Side-chain edits in a minibinder against a Brevundimonas NTF2 family protein

The starting design is a helical, 75-residue minibinder modelled against a nuclear transport factor 2 family protein from Brevundimonas. All structures here are computed, and calling a design better or poorer describes its predicted interface, with no experiment behind it.

Target sequence: MLFACDPVEVVDRQLAAYQAGDLAGFVAMYAPDAVVSDFPATPLMTGHEEMRAGYASAFEDRQFTLTLGERIVNGQFVIDEEIIAVGGQEVARAVVVYRVEGCLIGRSWIMSQPSEGAQ

Starting binder: SIEEYIFKELLKLFKKYYGGYDPETAEKFLKNAFKRFKARRPKKFKKLVKLAVEDEEEFKKYLPEILDLVLAAFL

A model of the two together, with the target as the first chain:
């Protein structure tokens, strides 16, 4: 029987690690076999080694900020609007779905918006 | 190099869409974002290199999609 944690606390801890520039702490909040996917179904990173490689540069140079927009919580799912800004100007926005399994994130799906051209 | 060329074209497009940055900030930010993109999407990077060498017109049409993926690689 696995321990269960509040899904919001789990996601908030990984976000705090991300905002603090703590790559090891960020990755530690994911299950060893976690899958981070591009929505709806394309795996980007599976497991801790791929996550460390995929996130390394975001943690090396912190010239951007990550803030949250809206949040929806539905059982083990936490759904966040995540906003990247550089110098106060938004350059990227996505909806990220986290599926919390016990006390760790087992899956996430990233649904990105087009950067702009649509204007 | 081809990679330097690709990066300069992405930076040009970034500056076109996102004004208000000093050149050093824009370049540094995008360089790190491009590094993440290459790590996360090696097949798309290979396609991008192929187009840059073989079909400049199609390469330029592909760049806005690539810029979107580069910027999203933070997440």
């Amino acid at each position: 029987m696995l321990f269960a944690c509040d899904p919001v606390e789990v996601v908030d801890r990984q976000l705090a690690a991300y905002q603090a520039g703590d790559l090891a702490g960020f990755v530690a909040m994911y299950a060893p076999d976690a899958v981070v996917s591009d929505f709806p179904a394309t795996p980007l990173m599976t497991g801790h080694e791929e996550m460390r490689a995929g996130y390394a540069s975001a943690f090396e140079d912190r010239q951007f900020t990550l803030t949250l927009g809206e949040r929806i919580v539905n059982g083990q799912f936490v759904i966040d609007e995540e906003i990247i800004a550089v110098g106060g100007q938004e350059v990227a926005r996505a909806v990220v779905v986290y599926r919390v399994e016990g006390c760790l994130i087992g899956r996430s799906w990233i649904m990105s918006q087009p950067s702009e051209g649509a204007q | 190099s081809i990679e330097e060329y690709i990066f300069k074209e992405l930076l040009k497009l970034f500056k076109k869409y996102y004004g208000g940055y000093d050149p050093e900030t824009a370049e540094k930010f995008l360089k790190n974002a491009f590094k993440r993109f290459k790590a996360r999407r090696p097949k798309k990077f290979k396609k991008l290199v192929k187009l840059a060498v073989e079909d400049e017109e199609e390469f330029k049409k592909y760049l806005p999609e690539i810029l979107d993926l580069v910027l999203a690689a933070f997440l």

Binder F14, Y18, Y21 and F29 cover a largely hydrophobic patch around the target's strand residues V86 and V91. From the binder's second helix, N32, R36 and R40 hydrogen-bond to target D61, S57 and G54, while nearby R41 forms a salt bridge with target D38. The binder's last residues, F74 and L75, lie against target I84. Each design below edits the parent, meaning the best design so far.

1. N32Y replaces an asparagine in the second helix that hydrogen-bonds to target D61. It comes out behind in the prediction and is dropped. The tyrosine cannot be placed reliably, so the loss of a compact polar partner for D61 is only a possible explanation.

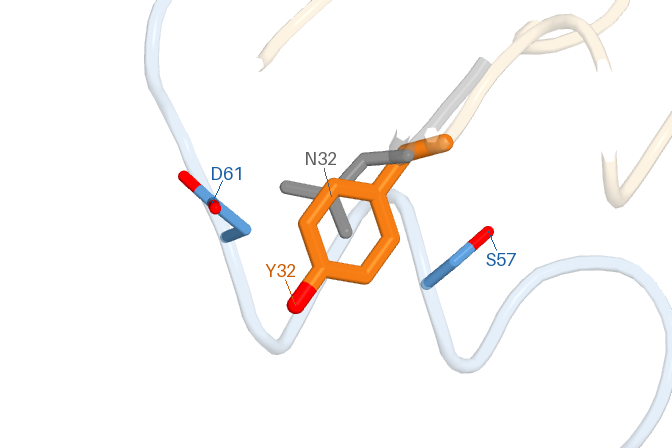
N32Y beside target S57 and D61, with the old side chain gray, the new one orange and target residues blue. In every panel, a dashed line is a polar contact in that particular model; the text goes by what most predictions agree on, which may be fewer bonds.

2. Y21F removes the hydroxyl from a loop tyrosine that touches target V86 and Q89 and hydrogen-bonds to the V86 backbone. The prediction is about level, and the parent stays. Phenylalanine loses the bond but also reaches target V91, which may compensate.

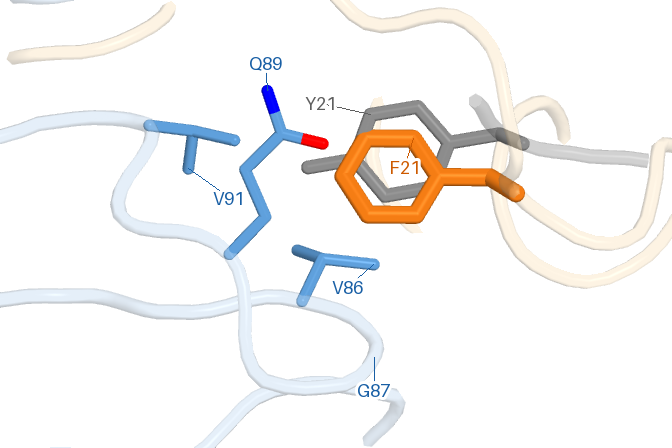
Y21F with target V86, Q89 and V91.

3. F74Y adds a hydroxyl to the tail ring that rests on target F64 and I84. The design is comparable by the score and is not kept. Tyrosine preserves those contacts and the backbone hydrogen bond to target Y18, and an added contact with target A58 brings no evident benefit.

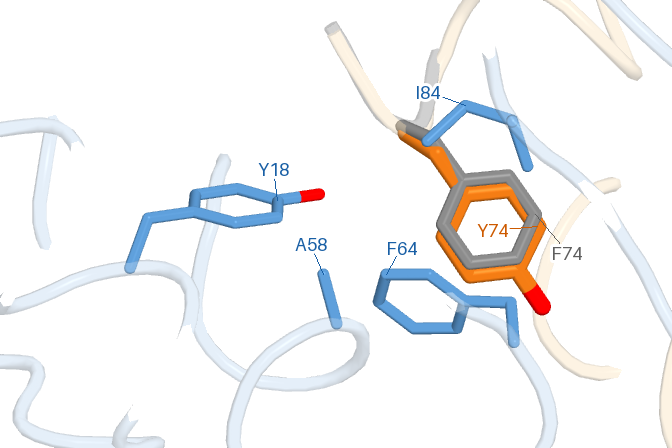
F74Y with target Y18, A58, F64 and I84.

4. D68Q neutralizes an aspartate in the fourth helix that lies against target P114. Expected binding hardly changes, so D68 remains. Glutamine touches target Q113 instead, apparently an even trade.

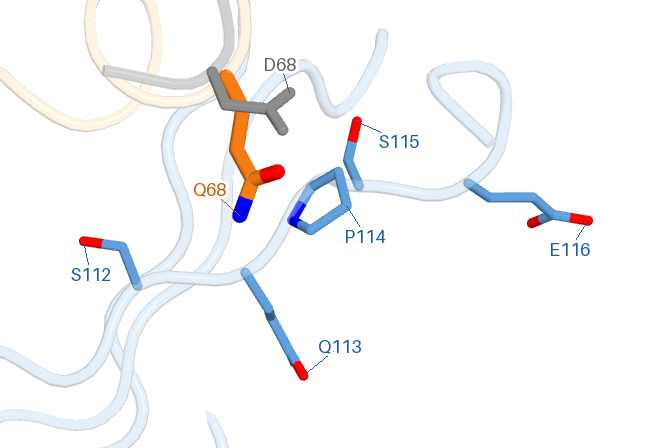
D68Q beside the target stretch from S112 to E116.

5. F14L puts a smaller hydrophobe in the first helix, where the ring meets target V91. The result is a poorer predicted binder and is set aside. No dependable pose emerges, though leucine may cover the valine less well.

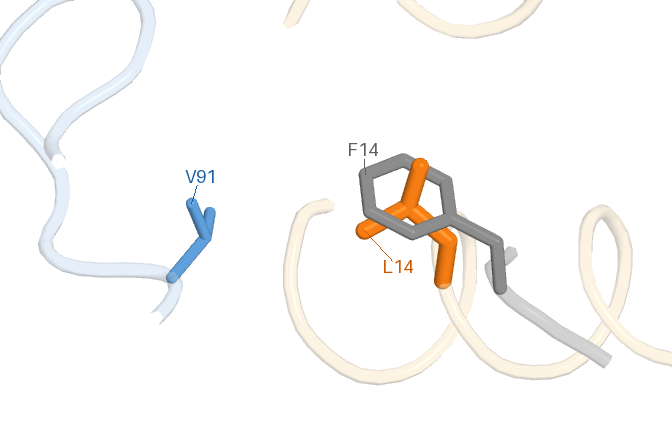
F14L with target V91.

6. Y17K exchanges a first-helix tyrosine touching target E116 for lysine. It finishes roughly even with the parent, which stays. Lysine hydrogen-bonds to target S115, and binder G19 and Y21 gain bonds to target Q89. Such bonds compete with water, which may limit their value.

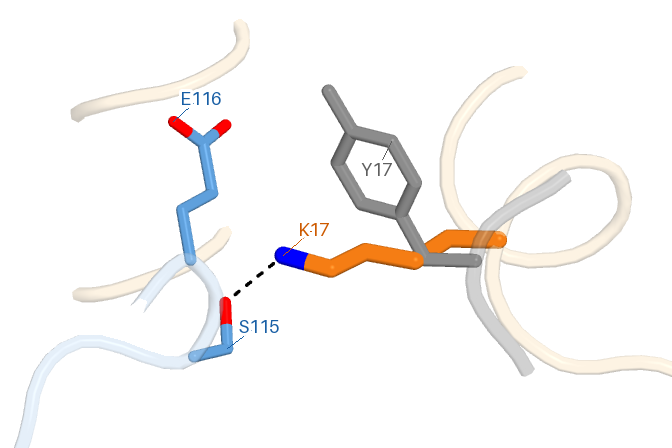
Y17K with target S115 and E116.

7. Y17K+F74P replaces both the tyrosine beside target E116 and the tail ring on target F64 and I84. This design comes out far ahead in the prediction and becomes the parent. K17 only grazes target S115, while P74 sits against target F64, L66 and I84. Since Y17K alone makes little difference, proline probably drives the gain, perhaps by stiffening the tail while still offering a nonpolar surface.

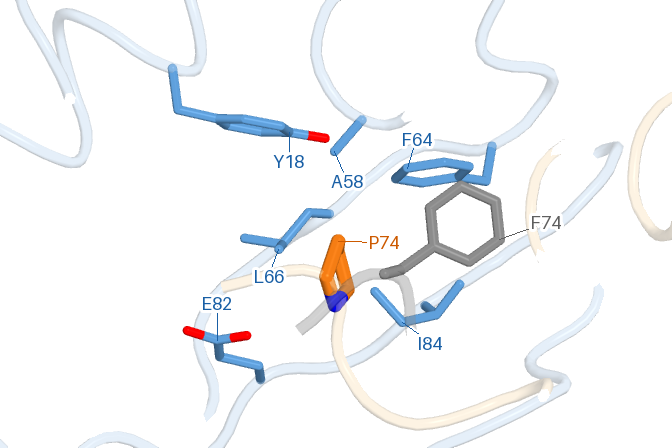
F74P with target Y18, F64, L66 and I84.

8. K17S shortens the lysine that just reaches target S115. It is expected to be a weaker binder, so K17 stays. Serine brushes target Q89 and Q119, and hydrogen bonds from binder G19 to target Q89 and from binder N32 to the target S57 backbone disappear. Other contacts form, including a salt bridge from binder K28 to target D61, leaving the cause unclear.

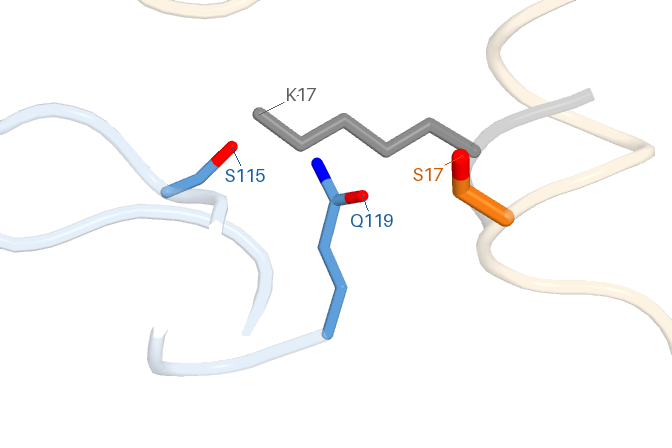
K17S with target S115 and Q119.

9. R40K changes a second-helix arginine that lies on target M45 and Y55 and hydrogen-bonds to the target G54 backbone. The edit is predicted to destabilize the complex greatly and is discarded. Lysine has no trustworthy modelled position. Because the charge is unchanged, arginine's reach and flat, hydrogen-bonding guanidinium group are likely what matter.

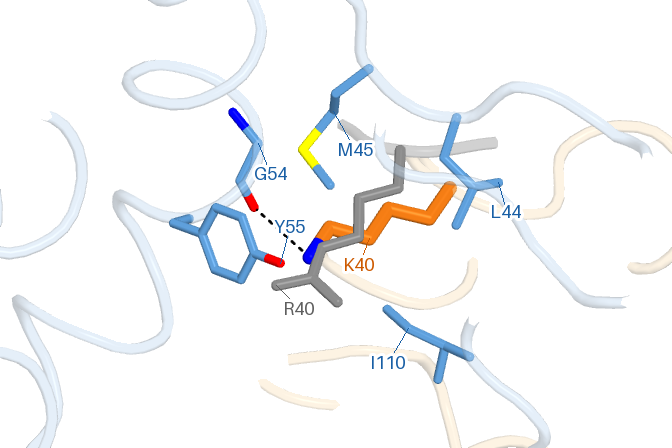
R40K with target M45, G54 and Y55.

10. Y21F+K28L alters the tyrosine bonded to target V86 and Q89, along with a second-helix lysine touching target Q63. The pair is inferior by the score, and neither edit is retained. F21 gives up its hydrogen bonds and adds contact with target V91, while L28 still meets Q63. Y21F was neutral in an earlier parent, which casts suspicion on leucine beside a polar loop, but the effects are not separated here.

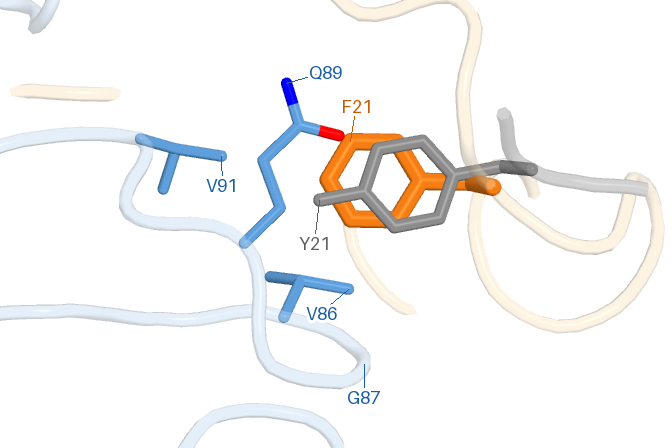
Y21F with target V86, G87, Q89 and V91.

11. F14W enlarges the ring resting on target V91. This is a far poorer predicted binder, and F14 is kept. Tryptophan still touches V91, but binder Y18 loses its hydrogen bond to that residue's backbone, and binder Y21 loses its bonds to target V86 and Q89. The extra bulk seems to displace the neighboring loop. With leucine also behind, the site appears selective for size and shape.

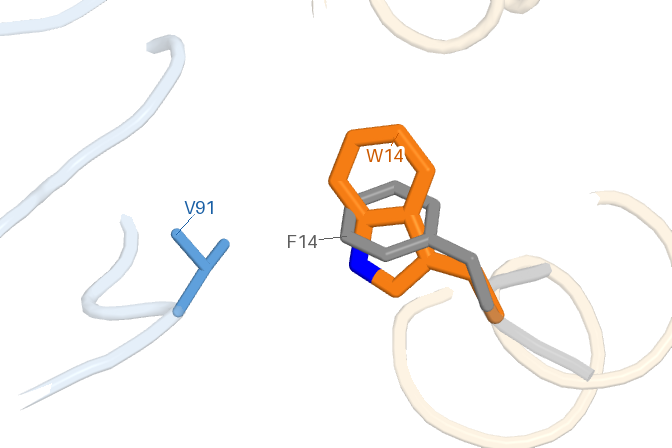
F14W with target V91.

12. Y21I puts a branched aliphatic side chain in place of the loop tyrosine bonded to target V86 and Q89. It is expected to be a stronger binder and becomes the parent. Isoleucine touches both residues without those bonds, and binder F29 gains contact with target I84. Phenylalanine offered no such advantage, so compact shape is a likelier reason than removal of the hydroxyl.

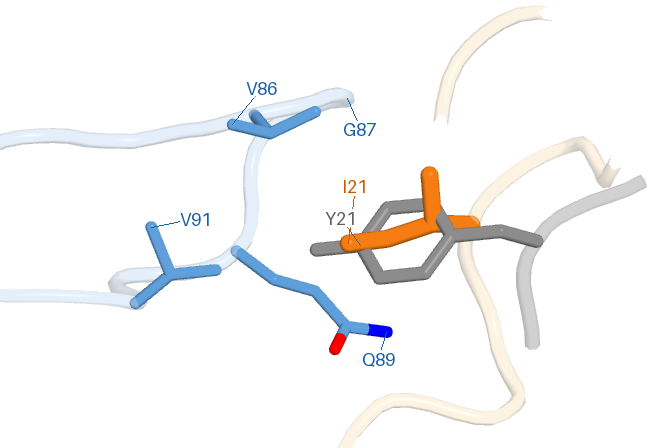
Y21I with target V86, Q89 and V91.

13. L71F introduces a ring in the fourth helix, where leucine touches target V91. The design falls behind in the prediction and is dropped. Phenylalanine reaches V91, but binder F14 and F29 both lose it, suggesting that the ring crowds out its neighbors.

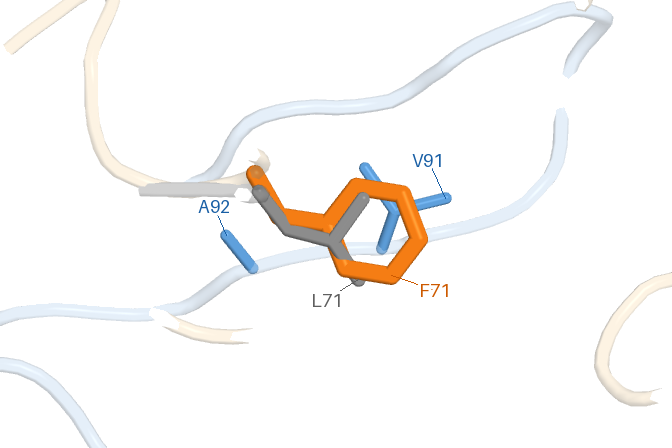
L71F with target V91 and A92.

14. K28N swaps the lysine against target Q63 for a shorter, neutral residue. By the score it is inferior, so K28 remains. Asparagine keeps that contact, but binder F29, R40 and R41 lose touch with target Q63, M45 and L44, respectively. Lysine's length or charge may help seat this helix, which would also fit design 10.

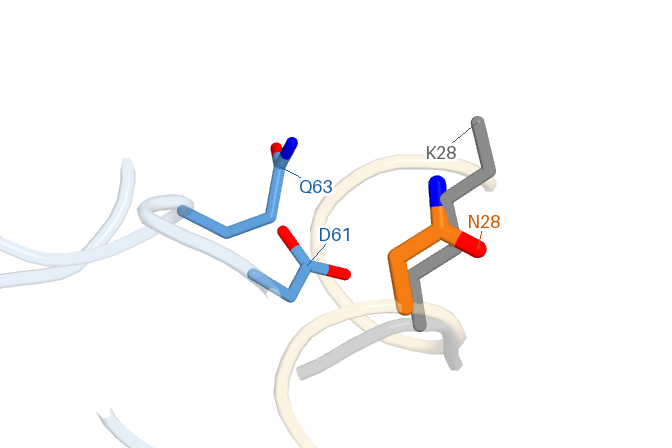
K28N with target D61 and Q63.

15. R36G removes a second-helix side chain that hydrogen-bonds to target S57 and leans on target A58. The edit is predicted to stabilize the complex greatly and is carried forward. G36 bonds to S57 through its backbone, and binder N32 gains hydrogen bonds with target S57 and E60. Shedding the bulky side chain probably lets the binder and target helices settle closer together.

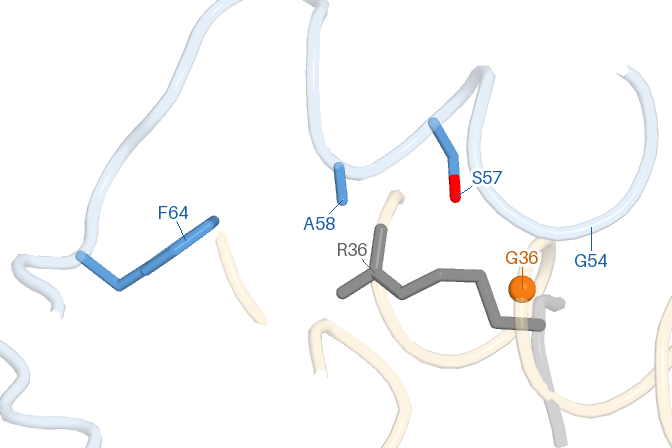
R36G with target G54, S57, A58 and F64.

16. G36A adds a methyl group where the binder backbone bonds to target S57. Predicted binding is about the same, and glycine stays. The bond survives, and binder P74 gains contact with target I84. Smallness, more than glycine's flexibility, seems to be what counts.

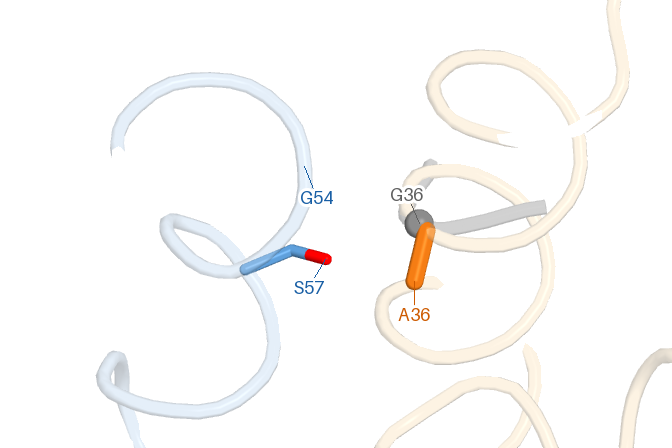
G36A with target G54 and S57.

17. K17Q takes the charge off a residue that now only skims target Q89 and G117. It roughly ties with the parent in the prediction and is not adopted. Glutamine makes glancing contact with target S115, suggesting that positive charge is dispensable here.

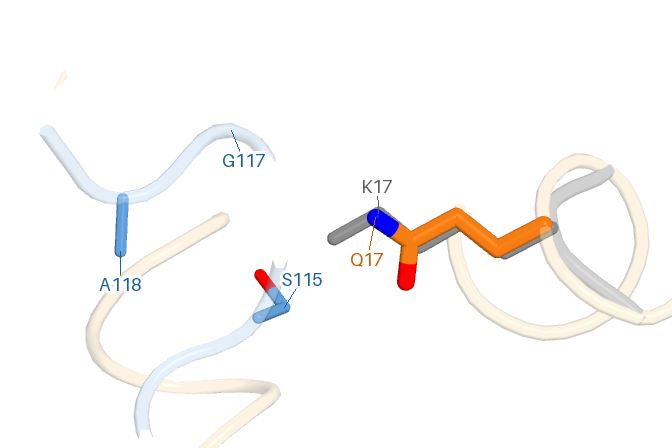
K17Q with target S115, G117 and A118.

The best of the series is design 15, which carries Y17K+Y21I+R36G+F74P and is a far better predicted binder than the start, with a confidently modelled interface.

Final binder: SIEEYIFKELLKLFKKKYGGIDPETAEKFLKNAFKGFKARRPKKFKKLVKLAVEDEEEFKKYLPEILDLVLAAPL

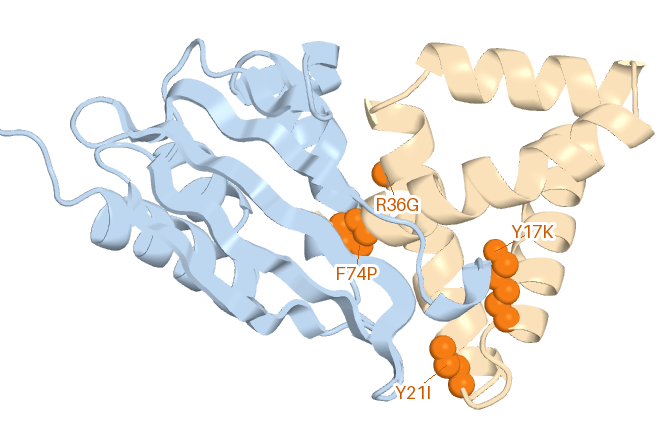
The final complex, with the target pale blue, the binder pale orange and side chains that differ from the start as orange spheres.

Against this target, the predictions favor closely fitted hydrophobic cover for target V86 and V91. That means phenylalanine at binder position 14, isoleucine at 21 and leucine at 71, alongside the binder's unvaried Y18 and F29. Opposite the target helix bearing G54 and S57, they favor a binder with glycine or alanine at 36, flanked by asparagine at 32 and arginine at 40. Lysine is preferred at binder position 28, beside target Q63, and proline at 74, against target F64.

Binder positions 17 and 68 look more tolerant, although serine at 17 is disfavored. The predictions also argue against larger rings around target V91, leucine at binder position 14, tyrosine at 32 and lysine at 40. Overall, they tend to reward a side chain of the right size and shape more than an additional hydrogen bond.